# A minibinder at the strand edge of a clan AA aspartic protease

An arginine ends the target's chain, offering a positive charge beside an exposed β-strand. The target is a clan AA aspartic protease from a Rubrobacteraceae bacterium, possibly one domain of a larger protein, and its partner here was a 63-residue minibinder. All structures were modelled, and every effect on binding should be read as a prediction drawn from them.

Target sequence: MRGRVVADGTEAVLSLGVFDPGRGGGQANVRAVIDTGFTGHVTLPPRVVRSLALPDLGSEELMLADGSTEIASVHRATVEWHGRPRTVPALAIGGDPLVGMALLAGSRLVMDAVPGGEGVIEER

Starting binder: SPDWVSKKFVLESFVELAEEKGLPLKIIMDNDGLTATLYVHFDGKVYIYDMDEDDNVKLIDIQ

Structure prediction before any mutation:
């Protein structure tokens, strides 16, 4: 999978296809940030979750960077990962969509750490 | 532990050094599903870090 290194050279972004496989058509492409500090699979803005009508799976308590906690709703999402559909839990959280360490498990991220550099996620 | 530092701080420091010296910087994060390892290729060396669950890193080797 191919992405791009952002302006500070330390992060990669990629286009992530998100869909609901039982509904026959709903898809969004989101610009997701690779976040190694996020231990889950993905986060999606609530507007994307609503627009795709992603099934509700419950809620989860999250520890934020300042040690506080927040409750986020959990939804079933299917993403295109290494050219294949992969169904994962998604957290409905505002801000940039994130790809976390649980989705990156079994992958290698390679970045040319310059603004506008290439980022590549390889399957191991 | 004083050996563990923020990954973001470490990578930002390498980016500043690479820009200052006009040298290429390549970052590799390898996740086998059990552990994650950060490789920083800079100035003809490879800095090898363990990563923990809190996005901190510890230097374990330079090659």
């Amino acid at each position: 999978m191919r992405g791009r290194v952002v302006a500070d050279g330390t992060e990669a972004v990629l286009s992530l296809g998100v869909f609901d496989p039982g509904r026959g058509g709903g898809q969004a492409n989101v610009r997701a940030v690779i976040d190694t500090g996020f231990t889950g699979h993905v986060t999606l803005p609530p507007r994307v979750v609503r627009s795709l009508a992603l099934p509700d799976l419950g809620s989860e308590e999250l520890m934020l960077a300042d040690g506080s906690t927040e409750i986020a709703s959990v939804h079933r999402a299917t993403v295109e990962w290494h050219g294949r559909p992969r169904t994962v839990p998604a957290l409905a959280i505002g801000g940039d969509p994130l790809v976390g360490m649980a989705l990156l498990a079994g992958s290698r991220l390679v970045m040319d750490a310059v603004p506008g550099g290439e980022g590549v996620i390889e399957e191991r | 532990s004083p050996d563990w530092v923020s990954k973001k701080f470490v990578l930002e420091s390498f980016v500043e050094l690479a820009e200052e010296k006009g040298l290429p910087l390549k970052i590799i994060m390898d996740n086998d599903g059990l552990t994650a390892t950060l490789y920083v290729h800079f100035d003809g060396k490879v800095y090898i870090y363990d990563m923990d669950e809190d996005d901190n890193v510890k230097l374990i080797d330079i090659q």

The binder's first strand paired with the target's edge, from Gly106 to Ala113, and its Asp30 formed salt bridges with the target's Arg108 and terminal Arg124. Its helix rested on the target's Gly9 and Thr10, while Lys7, Met51 and Asp55 met the target's Thr36. Each variant was compared with its parent, the best design up to that point.

## The helix and the turn after the first strand

Tyrosine in place of Val15, with glutamate in place of Gly33, made for a far worse predicted binder. Val15, on the helix, had rested against the target's Gly9, and Gly33 had grazed the target's Ala105 and Gly106. The variant could not be placed reliably. Either larger side chain may have lacked room.

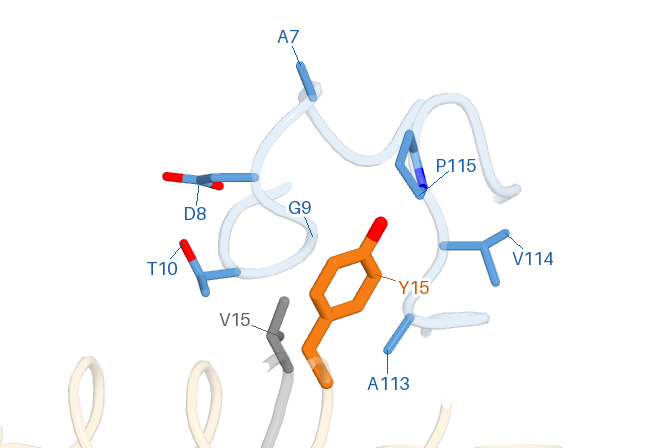
Tyrosine in place of Val15 near the target's Asp8, Gly9 and Thr10, with the old side chain gray, the new one orange and target residues blue. Dashes in these pictures mark polar contacts in a single prediction; the text goes by what most predictions agree on, which may be fewer bonds.

Asparagine in place of Leu34 roughly tied with the parent in predicted binding. Neither residue held a lasting contact from this loop position, which may explain the tolerance, although the binder's Asp30 lost its salt bridge to the target's Arg108. The parent was kept.

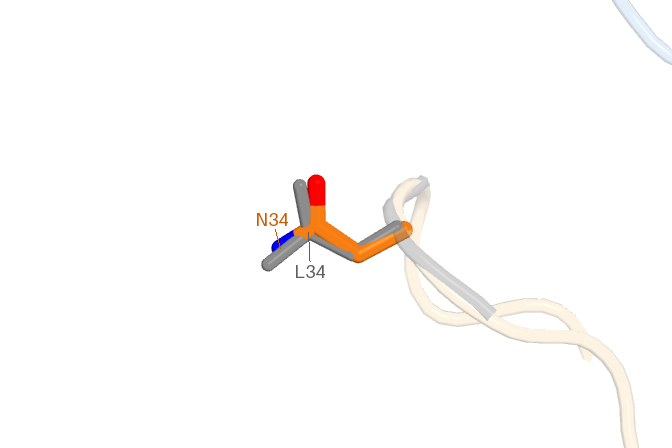
Asparagine in place of Leu34, with no target residue near enough to draw.

## The arginines and the Thr36 loop

Alanine in place of both Asp30 and Glu53 was predicted to be highly unfavorable for binding. No dependable arrangement of the complex emerged. Glu53 had only brushed the target's Thr39, whereas Asp30 had engaged the target's arginines, making its lost charge the likelier cause, though the pair could not prove it.

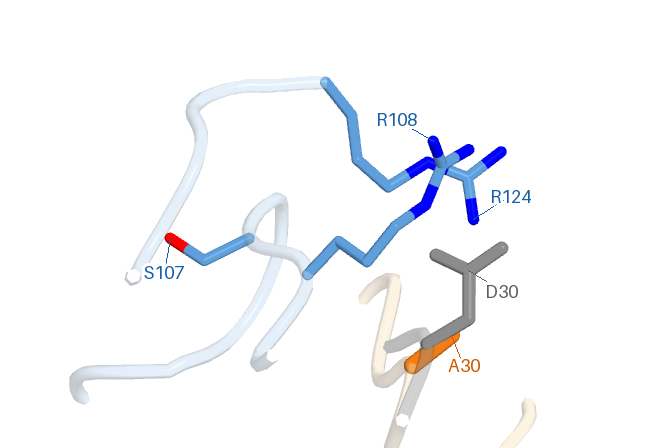
Alanine in place of Asp30, laid onto the parent's pose beside the target's Ser107, Arg108 and Arg124.

With lysine in place of Glu12 and glutamate in place of Asp32, modelled binding was probably tighter than the parent's. Asp32 had scarcely reached the target's Arg124, but the longer glutamate formed a salt bridge with it. Lys12, on the helix, lightly touched the target's Asp8 and Thr10, perhaps easing repulsion near that aspartate. The binder's Leu34 also settled against the target's Thr39. Both mutations were carried forward, their shares unresolved.

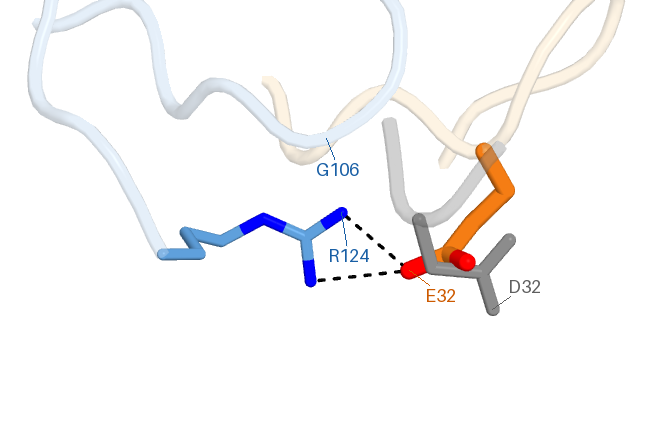
Glutamate in place of Asp32 beside the target's Gly106 and Arg124.

Leucine in place of Lys7, together with threonine in place of Asp55, yielded a worse binder in the models. Both original residues had hydrogen-bonded to the target's Thr36. Leucine offered only nonpolar contact, and threonine hardly reached the target's Thr36 and Gly37. The loop may have needed a polar partner for its hydroxyl.

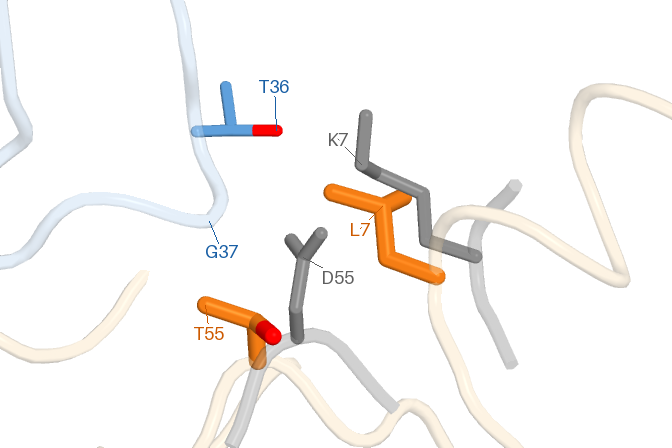
Threonine in place of Asp55 and leucine in place of Lys7 near the target's Thr36 and Gly37.

## The paired strand and its neighbors

When methionine in place of Leu25 and phenylalanine in place of Met29 were set against the parent, the predicted advantage went decisively to the parent. Leu25 and Met29 had made backbone hydrogen bonds to the target's Ala113 and Leu109, respectively. The binder moved, neither replacement kept a stable contact, and Asp30 lost its salt bridges. A rigid ring may have fitted poorly where methionine could bend, but it was not tested alone.

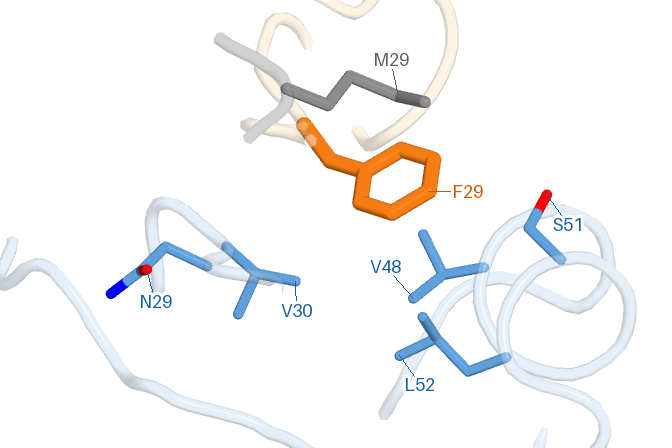
Phenylalanine in place of Met29, with the parent laid onto the new pose near the target's Val30, Val48 and Leu52.

Leucine in place of Thr35, with aspartate in place of Glu53, was strongly unfavorable for computed binding. Thr35, on the second strand, had just touched the target's Met101; leucine did not, and aspartate skimmed the target's Thr39 as glutamate had. The binder's Leu34 and Met51 lost packing, and its Asp55 approached the target's like-charged Asp35. These indirect changes suggested a less comfortable fit.

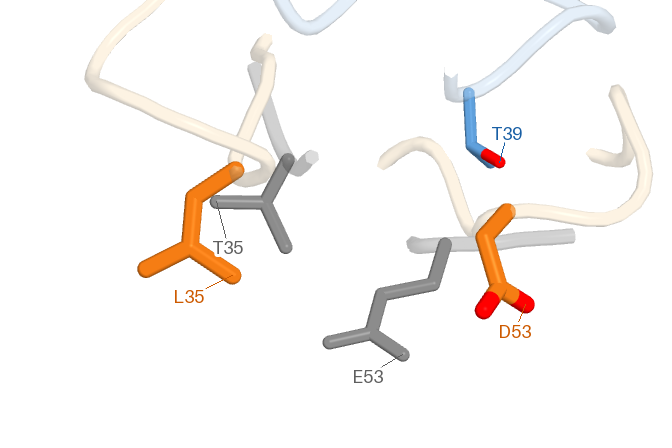
Aspartate in place of Glu53 and leucine in place of Thr35, with the target's Thr39.

Isoleucine in place of Asp30 gave a complex predicted to be much looser than the parent's. It lay against the target's Arg108 and Arg124 but could not form salt bridges with them. This single mutation supported the inference that the arginines needed an opposite charge here, for which hydrocarbon contact was a poor substitute.

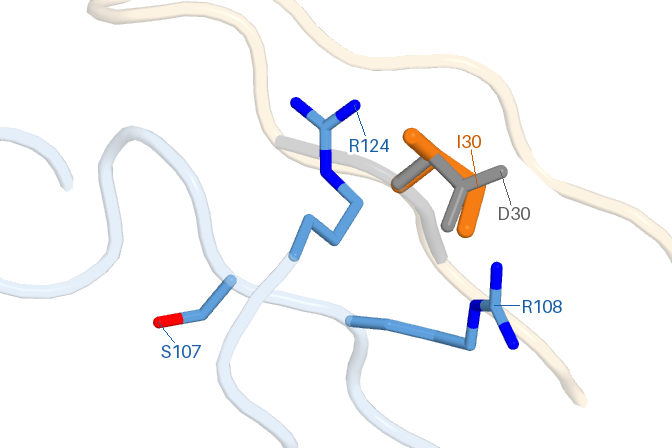
Isoleucine in place of Asp30 beside the target's Ser107, Arg108 and Arg124.

## The helix face

Asparagine in place of Lys7, combined with leucine in place of Leu56's predecessor, Asn56, made for a better predicted binder. Position 7 lost its hydrogen bond to the target's Thr36, and position 56, on the fourth strand, had no persistent contact before or after. Elsewhere, the binder's Leu11 exchanged the target's Thr10 for Val5 and Glu11, and its Lys12 hydrogen-bonded to the backbone of the target's Asp8. The mutated residues' own contacts did not explain the gain. This variant became the parent.

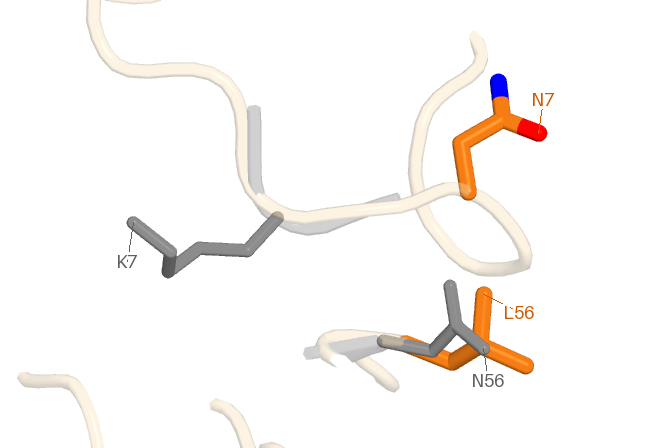
Asparagine in place of Lys7 and leucine in place of Asn56, with the parent laid onto the new pose and no target residue near enough to draw.

Histidine in place of Leu11 left the parent with a large advantage in modelled binding. Leucine had nestled against the target's Val5, Glu11 and Ala12. The more polar ring found no lasting partner, the binder shifted, and its Lys12 and Val15 lost contacts too. Leucine apparently helped to seat the helix.

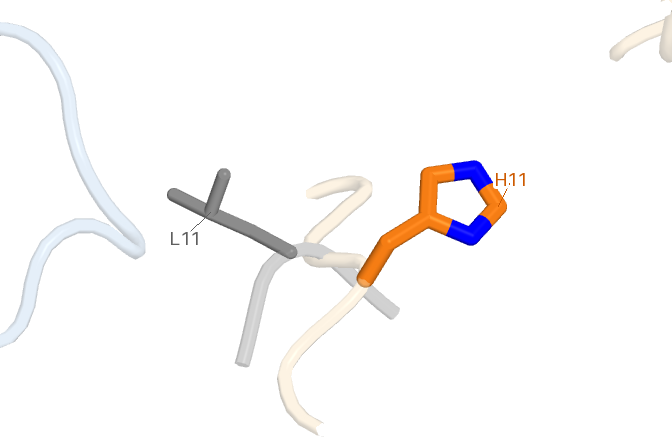
Histidine in place of Leu11, with the parent laid onto the new pose and no target residue near enough to draw.

## The patch around Leu104

Phenylalanine in place of Asn31 was predicted to favor binding. Asparagine had lain against the target's Leu104. The ring kept that contact and extended to the target's Thr36, Met101 and Leu109, while backbone pairing with the target's Gly106 and Ser107 survived and a backbone hydrogen bond to its Arg124 appeared. Covering this largely nonpolar patch seemed to outweigh the loss of asparagine's own hydrogen bond. The binder's Asn7 also bonded to the target's Thr36, and its Leu11 returned to the target's Thr10. The mutation was carried forward.

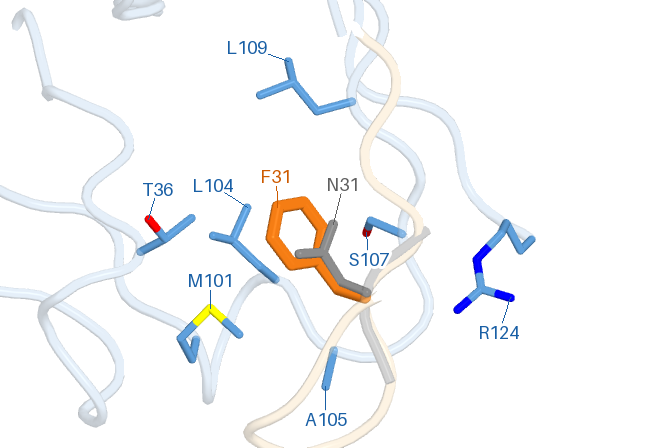
Phenylalanine in place of Asn31 among the target's Thr36, Met101, Leu104 and Leu109.

With alanine in place of Phe31 and methionine in place of Asp55, the modelled complex was probably far looser. Alanine preserved the backbone bonds but packed only against the target's Leu104. Methionine gave up aspartate's hold on the target's Thr36 and Gly37, and the binder's Glu32 lost its salt bridge. Either mutation could have been costly, and the backbone bonds at position 31 evidently did not compensate.

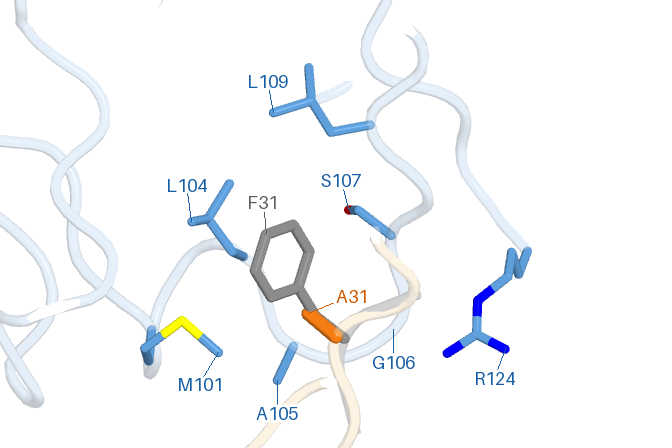
Alanine in place of Phe31 near the target's Met101, Leu104 and Leu109.

Arginine in place of Leu25 and isoleucine in place of Met29 produced a much worse predicted binder. Both retained their backbone bonds, and isoleucine still met the target's Leu109, but arginine lost leucine's packing against the target's Ala113. The binder shifted, drawing Val15 off the target's Gly9 and Thr10. Neither mutation could be blamed individually.

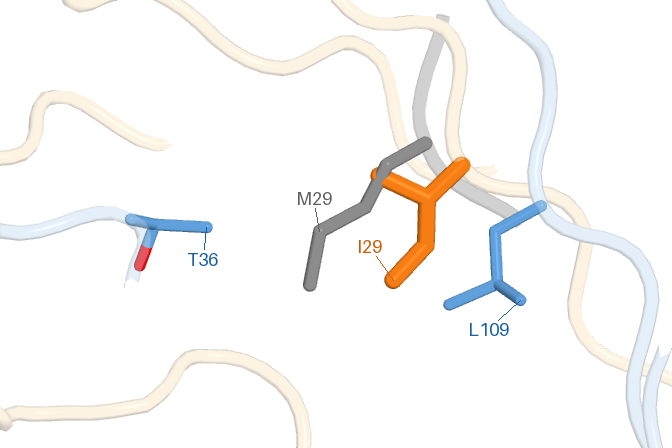
Isoleucine in place of Met29 near the target's Thr36 and Leu109.

## The rim at Met101

Valine in place of Leu34, with glutamate in place of Thr35, trailed the parent by a wide margin in predicted binding. Leu34 had by now packed against the target's Thr39 and Met101, whereas the shorter valine only grazed Met101. Glutamate touched that methionine as faintly as threonine had, yet the binder was displaced.

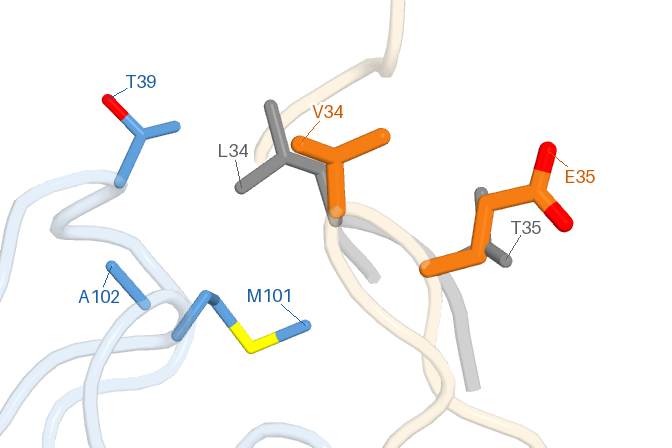
Valine in place of Leu34 and glutamate in place of Thr35 near the target's Thr39, Met101 and Ala102.

Aspartate in place of Glu32, with glutamate in place of Leu34, was about neutral for computed binding. In this setting the shorter acid also bridged to the target's Arg124. Glu34 surrendered leucine's packing at little apparent cost, which pointed toward position 35 as the preceding variant's problem. The parent was retained.

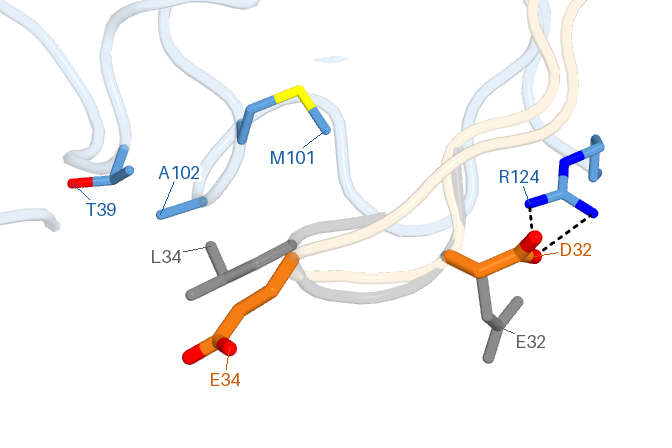
Glutamate in place of Leu34 and aspartate in place of Glu32 near the target's Thr39, Met101 and Arg124.

Lysine in place of Thr35 was expected to bind far more loosely than the parent. Contact with the target's Met101 stayed marginal, but the binder moved and its helix left the target's Thr10. Direct contacts explained little. Since variants with leucine, glutamate and lysine here all fared badly, threonine's compact, β-branched shape may have supported the binder's own sheet.

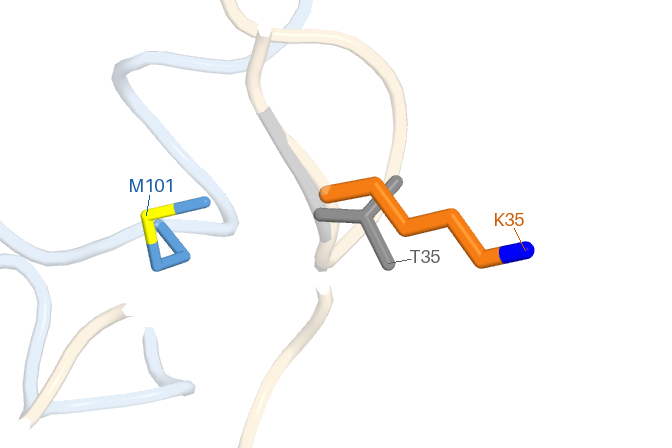
Lysine in place of Thr35 beside the target's Met101.

## Along the strand from Arg108 to Ala113

Valine in place of Ile28, with leucine in place of Asp30, made for a far worse binder by prediction. Valine kept isoleucine's contacts with the target's Arg108 and Val110. Leucine lay against the target's arginines without salt bridges, as isoleucine had earlier, so the missing charge was again the likely cause.

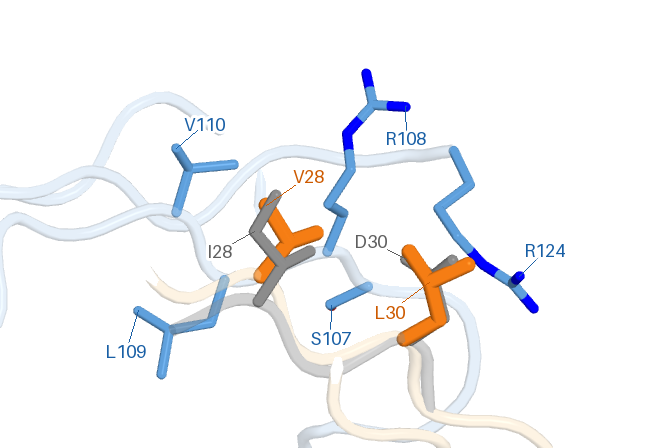
Leucine in place of Asp30 and valine in place of Ile28 near the target's Arg108, Val110 and Arg124.

Threonine in place of both Val15 and Ile27 handed the parent a large predicted advantage. Thr15 left the target's Gly9 and Thr10, while Thr27 kept its backbone bond to the target's Met111 but lost packing against Met111 and Ala113. Threonine retained the branching of both residues, so added polarity, or lost bulk at position 27, probably mattered.

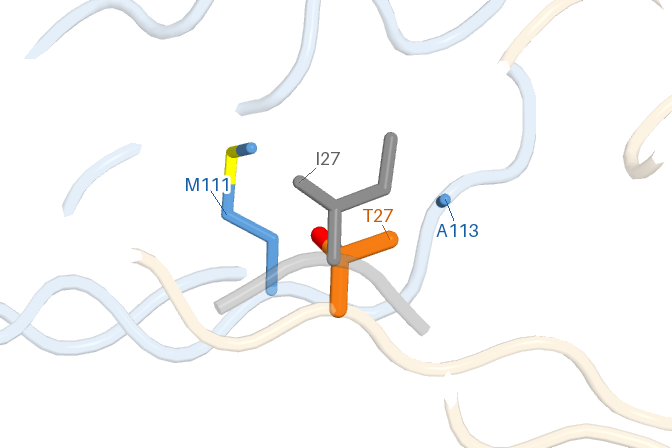
Threonine in place of Ile27 near the target's Met111 and Ala113.

## What the target asks of a binder

The best design was the variant that introduced Phe31, and it also carried Asn7, Lys12, Glu32 and Leu56. It was predicted to bind far better than the starting binder, with a confidently modelled interface.

Final binder: SPDWVSNKFVLKSFVELAEEKGLPLKIIMDFEGLTATLYVHFDGKVYIYDMDEDDLVKLIDIQ

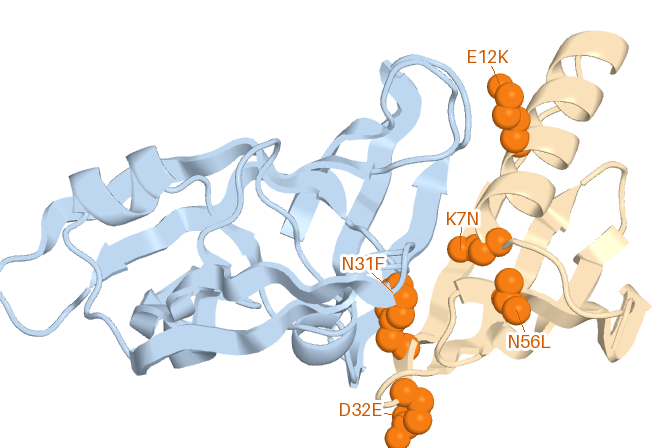
The final complex, with the target pale blue, the binder pale orange and side chains that differ from the start as orange spheres.

The predictions favored a binder strand, positions 25 to 31, paired with the target's edge. Single mutations supported aspartate at 30 facing the target's arginines, phenylalanine at 31 over its nonpolar patch, leucine at 11 and threonine at 35. Paired mutations suggested, less firmly, keeping Val15, Leu25, Ile27 and Met29 for nonpolar packing, an acid at 32 for the target's Arg124, and Asp55 for its Thr36. Binder position 34 tolerated polar residues. The models argued against hydrocarbon side chains at 30, polar ones on the helix face at 11 and 15, and longer ones at 35.